# Mutating a nanobody against Hamiltosporidium ribosomal protein L7A

The target was ribosomal protein L7A from Hamiltosporidium, possibly a single domain of it.

Target sequence: MKQTLESDIFDIKKLEKEQSDKILNILKDSNSYLTTYNQLMNIYEDIHGKRVSYIFVCQDDIQHTFIFQHLPLFARHYNIKLYKFPKGTQKVIEKICNKKFVNIISIFKDDPITVKIEKIFLL

Starting nanobody: QLQLVESGGGLVQAGGSLRLSCTASGSVILEGWFRQGPGKEREFVAYIIVKIGHIYYADSVKGRFTISRDNAKNTLYLQMNSLKSEDTAVYYCAALAAGERPPDVWGKGTRVTVSS

A model of the two together, with the target as the first chain:
Amino acid sequence: MKQTLESDIFDIKKLEKEQSDKILNILKDSNSYLTTYNQLMNIYEDIHGKRVSYIFVCQDDIQHTFIFQHLPLFARHYNIKLYKFPKGTQKVIEKICNKKFVNIISIFKDDPITVKIEKIFLL
Amino acid sequence: QLQLVESGGGLVQAGGSLRLSCTASGSVILEGWFRQGPGKEREFVAYIIVKIGHIYYADSVKGRFTISRDNAKNTLYLQMNSLKSEDTAVYYCAALAAGERPPDVWGKGTRVTVSS
């Protein structure tokens, strides 16, 4: 049996602190994004539904969950950019969203904030 | 409080088959199987994204195991064919419940022993 499963090759890329801070500021100024995994799956259940451009997760702030093993494959399948926030970010996000247990943020492809986020990754 | 109850484990000869079942007490959005062999770490086996029907398998079981779901019975299945001694493990059902609560829920496991 192999030492590791294929899931090891799909590690989620971590945002730099500067990138994370900029994304958090964008999230403060909008409420047009999804904050749960269930919401994300609901829109993808509809073949004609809205699609997302970015998924940001708080993987390092919570106990290991198999949701994070599956997300890289999902994101690759739908051509979604997937990143994780630095450790300690989940509580900040929960304050921004005024919700508990926020561990995933999904940005709609045709939402104007997608352009703002894209600029963060340009060099 | 989502609860998961596994069944179907047992003793089987190499090359044989078993079908495991996992019945959930409430709605789930992501559900799958993990296993832990003697002296080994728990490893992924297979999962299904319930709403969209996407299925993923670990390489070690691809082609031999089939995951499926009966949504009316809220029951997840794992059909295990061409069993090998390496498949001996406690098999756990795990799920992410519908709603905003984040943590995985795990069953207590069902033992599968594959004899030579």

The site was mostly helical. It included target Y37 to E45, a largely aromatic stretch from F66 to Y78, and loops around T65 and K99. Numbering runs sequentially along each chain, not by an antibody scheme. All structures and changes in binding described here were predicted, not measured.

## L96D and P102R

This pair was predicted to diminish binding sharply relative to the start, which remained the working design. No reliable pose emerged. Binder L96 had packed against target Y37 and I67, where a carboxylate may be costly to bury, but P102R could also have contributed.

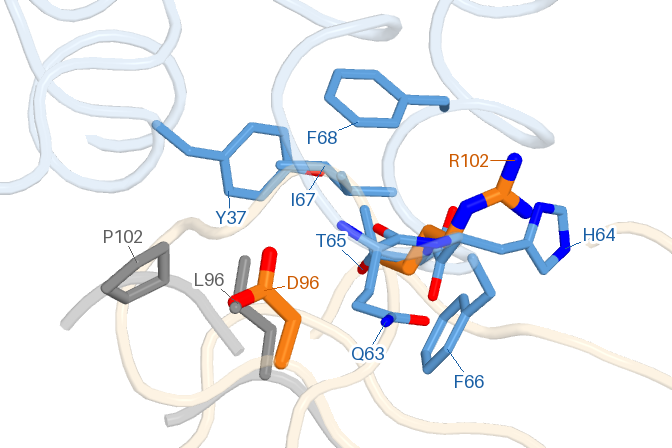
L96D and P102R overlaid on the earlier pose, with old side chains gray, new ones orange and target residues, including Y37, F66 and I67, blue. In every panel, a dashed line is a polar contact in that particular model; only those that persist from model to model count as bonds in the text.

## I29L

Predicted binding improved, and I29L entered the working design. Isoleucine had contacted target Y37, whereas leucine also reached N38. Branching farther from the backbone probably fitted better, although binder K51 lost its salt bridge to target E45.

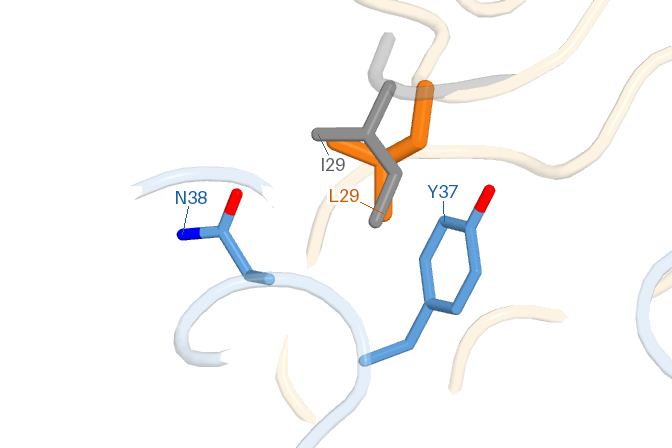
I29L beside target Y37 and N38.

## E31M

E31M left predicted binding essentially unchanged and was not kept. Both side chains only grazed target F66, suggesting that the charge mattered little here.

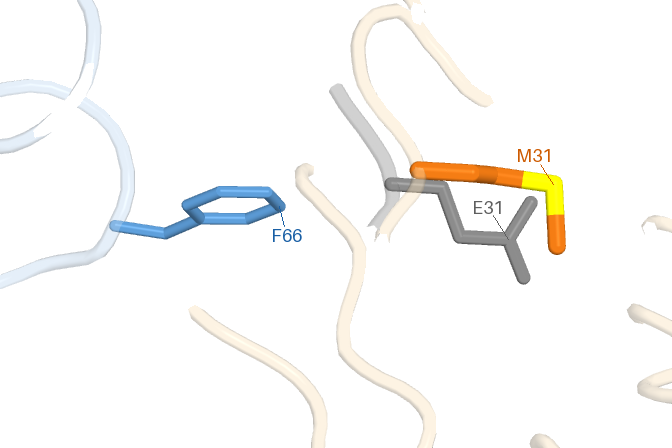
E31M with target F66.

## K51Y

Predicted affinity fell steeply with K51Y. The lysine had hydrogen-bonded to target N42 and lain against M41 and E45, while the variant could not be placed confidently. A rigid, neutral ring probably suited this polar, acidic patch less than a flexible amine.

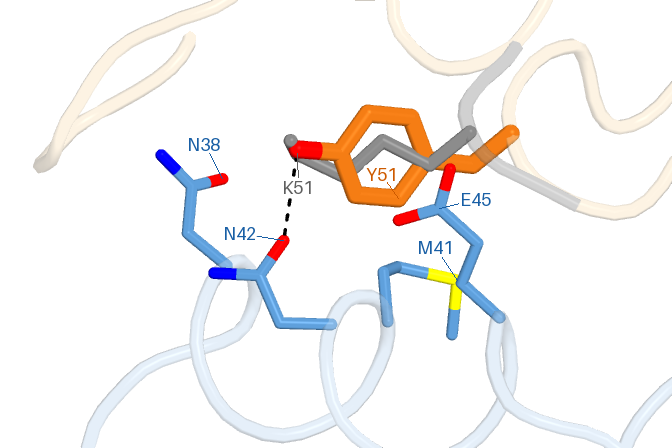
K51Y near target M41, N42 and E45.

## I52F

A large predicted loss followed I52F. Isoleucine had nestled against target Y44, E45 and F74. Phenylalanine may have been too bulky, though there was no dependable pose to confirm this.

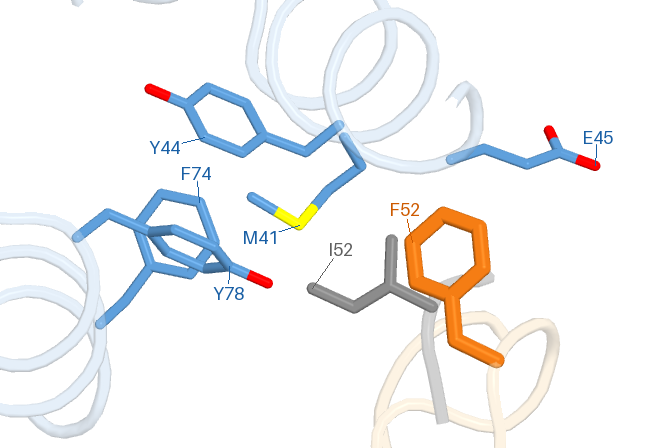
I52F among target Y44, E45 and F74.

## E31M and P102S

Together these mutations were predicted to boost binding, and both were carried forward. M31 still only brushed target F66, while S102 lightly touched target Y37 and N38, where proline had made no stable contact. Binder Y47 gained a hydrogen bond to target H70. Since E31M alone had been neutral, the gain probably required P102S, perhaps because removing proline let the loop settle differently.

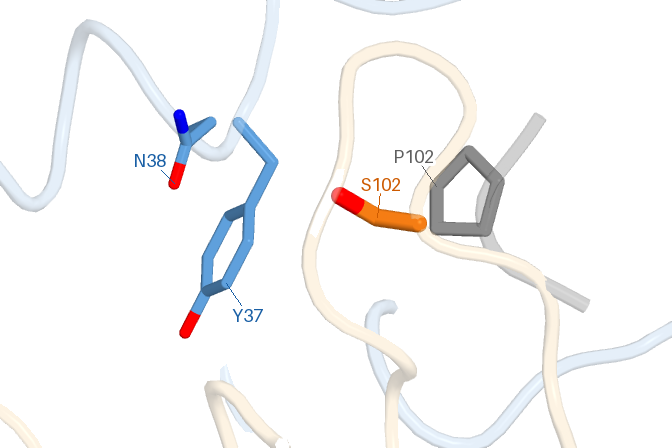
P102S with target Y37 and N38.

## I52F on the M31/S102 background

On this background, I52F again greatly reduced predicted binding. Isoleucine had rested on target Y44, and the variant had no convincing pose. The repeat suggested a local limit on size or shape.

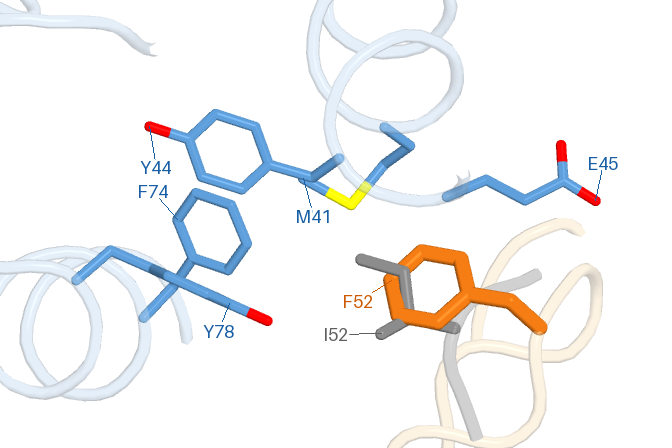
I52F near target Y44, F74 and Y78.

## A94Y, S102M and D104S

This variant brought a large predicted loss and no trustworthy complex. Binder A94 and D104 had both packed against target F66, with D104 also hydrogen-bonding to its backbone. Crowding by tyrosine or loss of that bond was plausible, but neither could be separated from S102M.

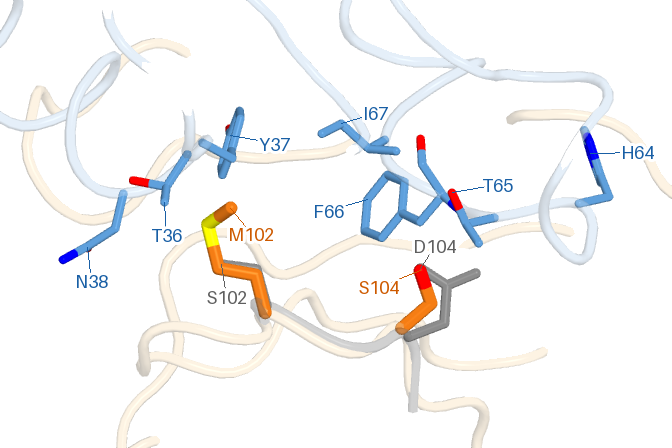
D104S and S102M overlaid on the earlier pose, near target Y37, T65 and F66.

## L29M, I49F and Y56S

Predicted binding was much reduced by this combination, and the pose was uncertain. Binder L29 had contacted target Y37 and N38, I49 had met target H70 and F74, and Y56 had covered target L73. With all these surfaces reshaped at once, no single mutation could be blamed.

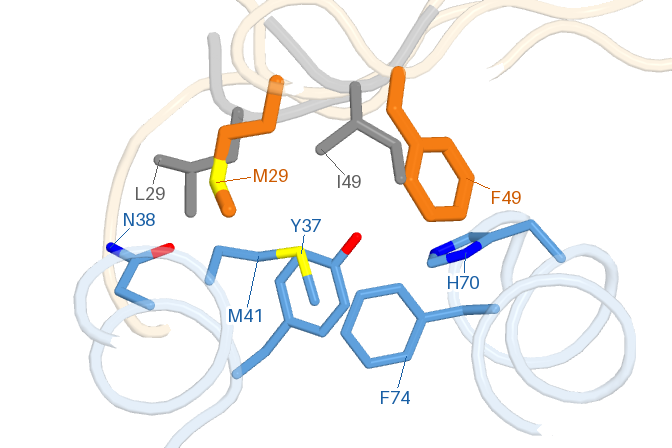
I49F and L29M with target Y37, N38, H70 and F74.

## L30V

L30V was predicted to diminish binding strongly. Valine still touched target F66 and H70, but binder Y47 lost its hydrogen bond to H70. The contacts hardly explained so large an effect; the shorter side chain may have filled the space less well.

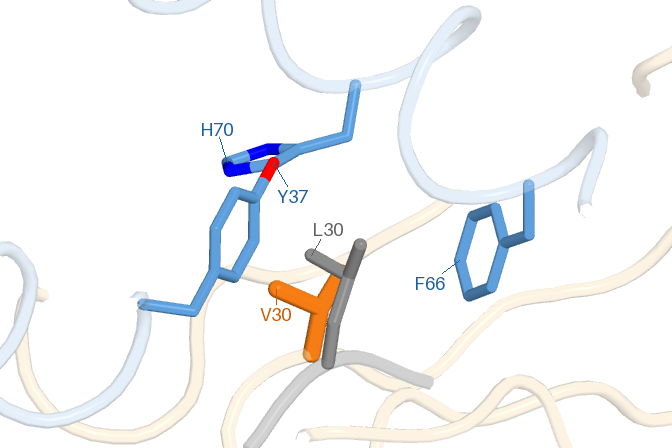
L30V against target Y37, F66 and H70.

## L30Y and H54F

With this pair, predicted affinity fell far below that of the working design, and no reliable pose was found. Tyrosine may have overfilled leucine's place against target F66 and H70. H54F, however, also removed a polar ring from beside target H77 and Y78.

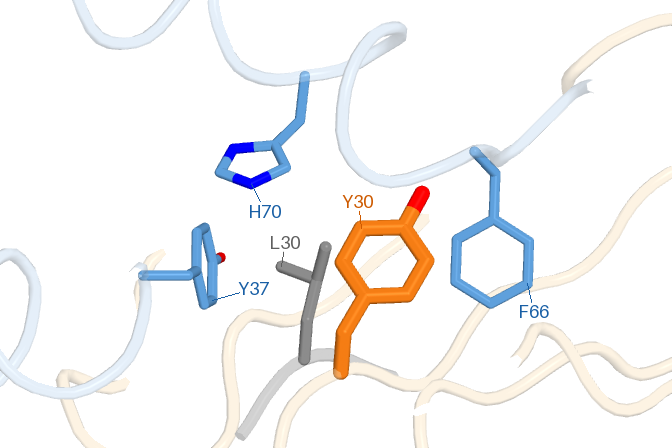
L30Y beside target Y37, F66 and H70.

## H54F, R101E and S102P

These mutations reduced predicted binding. Binder F54 kept histidine's contact with target H77 but lost Y78. E101 still lay against target F101 despite the charge reversal, and P102 grazed target H64 instead of Y37 and N38. Their individual effects remained unresolved.

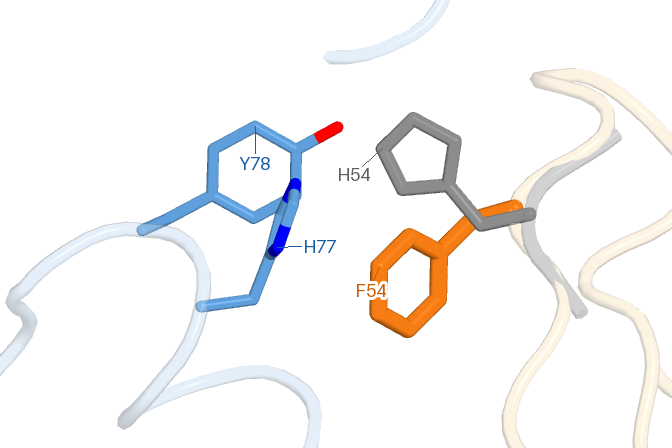
H54F with target H77 and Y78.

## E100Y

Predicted affinity held about level with E100Y, so glutamate stayed. A salt bridge to target K99 gave way to packing against target T36 and F101 and a hydrogen bond to the target K100 backbone, apparently an even trade.

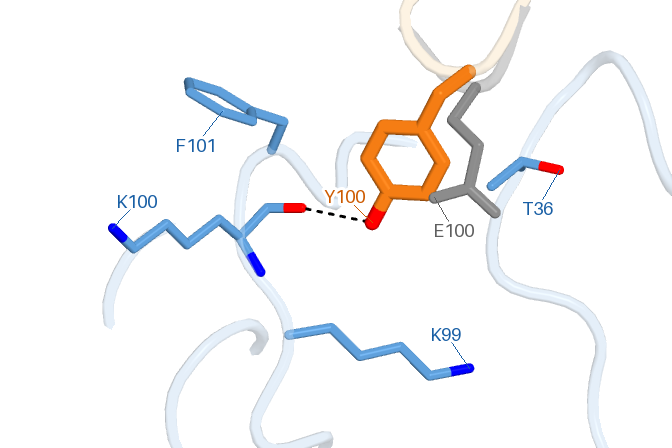
E100Y among target T36, K99, K100 and F101.

## L29I, H54F and R101E

The result was a large predicted loss. Binder I29 no longer reached target N38, F54 again lost target Y78, and E101 stayed against target F101. H54F and R101E had cost less when combined with S102P, consistent with the earlier preference for leucine at position 29.

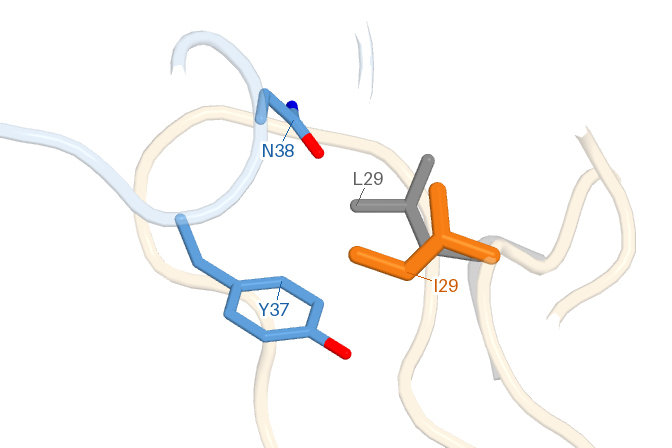
L29I beside target Y37 and N38.

## L30S

L30S sharply lowered predicted affinity. Serine hydrogen-bonded to target Y37 and still touched F66, but both it and binder I49 lost their packing against target H70. As with valine, a smaller side chain seemed unable to replace leucine's nonpolar bulk.

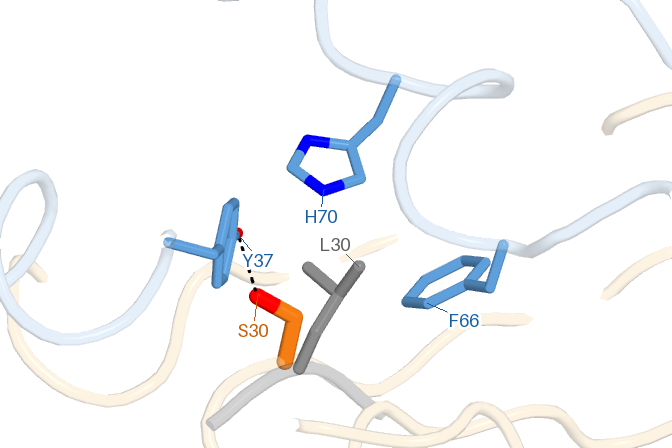
L30S near target Y37, F66 and H70.

## Y47N

Predicted binding was about the same with Y47N, which was not adopted. Tyrosine had packed against target F66, H70 and L73 and hydrogen-bonded to H70, while asparagine retained only the F66 contact. The tyrosine apparently contributed less than its contacts implied.

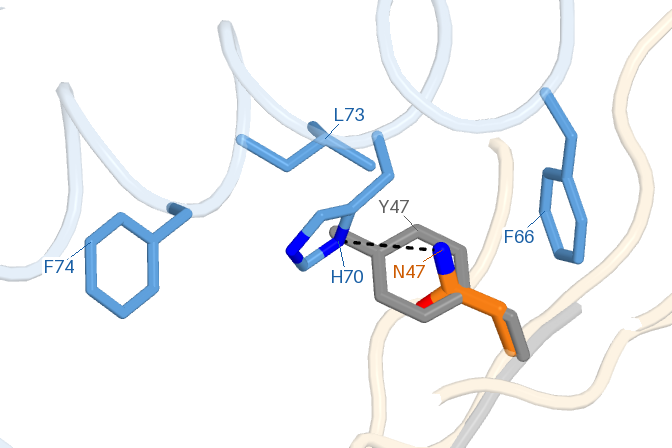
Y47N with target F66, H70 and L73.

## Y47D, H54E and L96M

This combination gave a predicted gain and became the working design. Binder D47 still touched target F66 and hydrogen-bonded to H70, E54 added a hydrogen bond to target Y78, and M96 kept leucine's contacts with target Y37 and I67. Binder Y56 also gained packing against target H70 and F74. Carboxylates can accept hydrogen bonds from histidine and tyrosine, which may have helped, but no mutation was isolated.

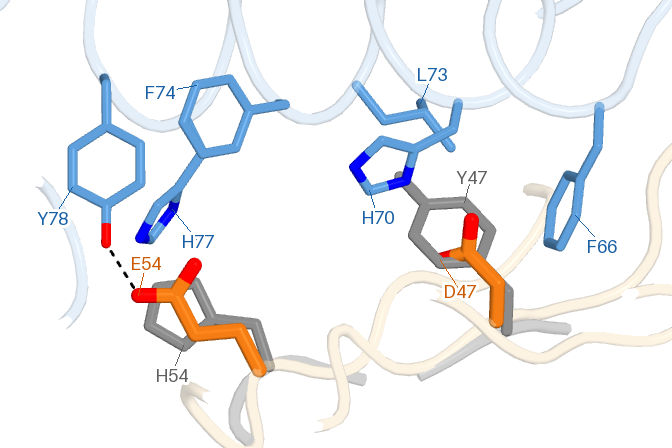
Y47D and H54E along target F66, H70, H77 and Y78.

## E54F

E54F was predicted to diminish binding greatly. Phenylalanine contacted target L73, F74 and H77 but gave up the hydrogen bond to Y78, and binder Y56 lost target F74 and H77. The new ring may have competed with its neighbor while removing a useful polar contact.

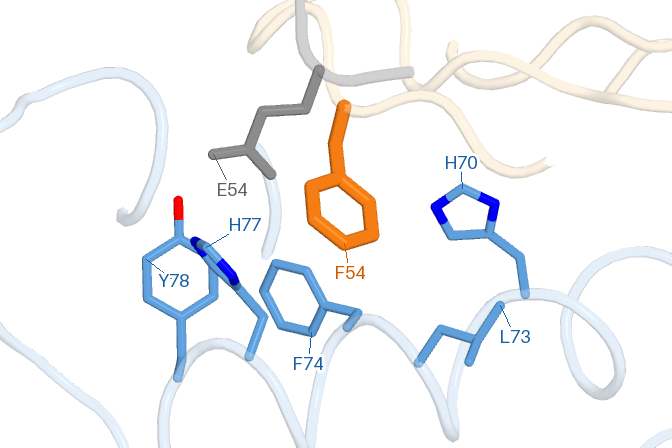
E54F among target L73, F74, H77 and Y78.

## D104E

Predicted affinity rose with D104E, and it was kept. Aspartate had packed against target F66 and hydrogen-bonded to its backbone. Glutamate did the same, also contacted target H64 and T65, and hydrogen-bonded to the T65 backbone. Its extra methylene probably brought the carboxylate within better reach of the backbone amides. Binder K51 and E100 also regained salt bridges to target E45 and K99, respectively.

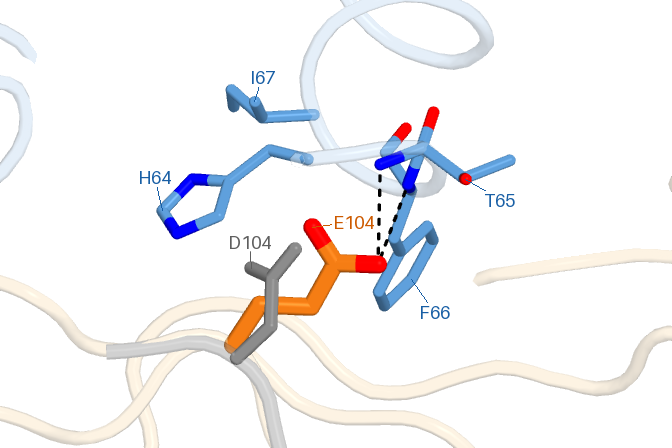
D104E against target H64, T65 and F66.

## The resulting design

The best design carried I29L, E31M, Y47D, H54E, L96M, P102S and D104E. Its predicted binding was greatly improved over the start, with a confidently modelled interface.

Final sequence: QLQLVESGGGLVQAGGSLRLSCTASGSVLLMGWFRQGPGKEREFVADIIVKIGEIYYADSVKGRFTISRDNAKNTLYLQMNSLKSEDTAVYYCAAMAAGERSPEVWGKGTRVTVSS

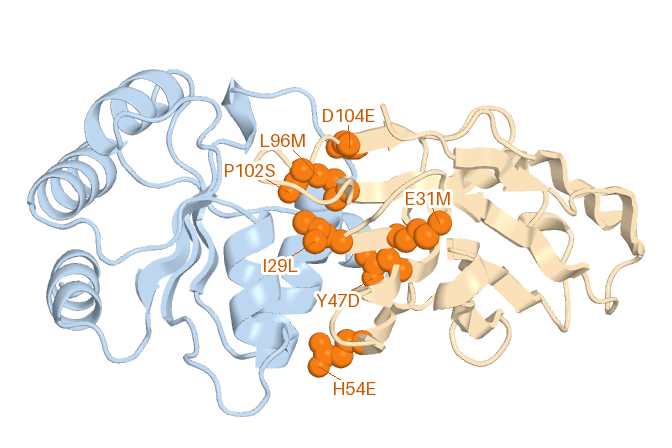
The whole final complex, with the target pale blue, the binder pale orange and side chains that differ from the start as orange spheres.

## What the predictions favored

The predictions favored closely fitted nonpolar side chains against target Y37, F66 and H70. Leucine was preferred to isoleucine at binder position 29, and strongly to valine or serine at 30. Binder F34, I49, Y56, A94 and M96 extended this packing, though none was tested alone.

Around that core, they favored binder K51 facing target N42 and E45, glutamate at 54 facing target Y78, and glutamate at 104 reaching the backbone of target T65 and F66. Binder positions 31, 47 and 100 tolerated quite different side chains.

The changes to avoid, by these predictions, were shrinking binder L30 and introducing tyrosine at 51 or phenylalanine at 52 or 54. Although the site was rich in aromatic residues, no variant that added an aromatic ring improved predicted binding.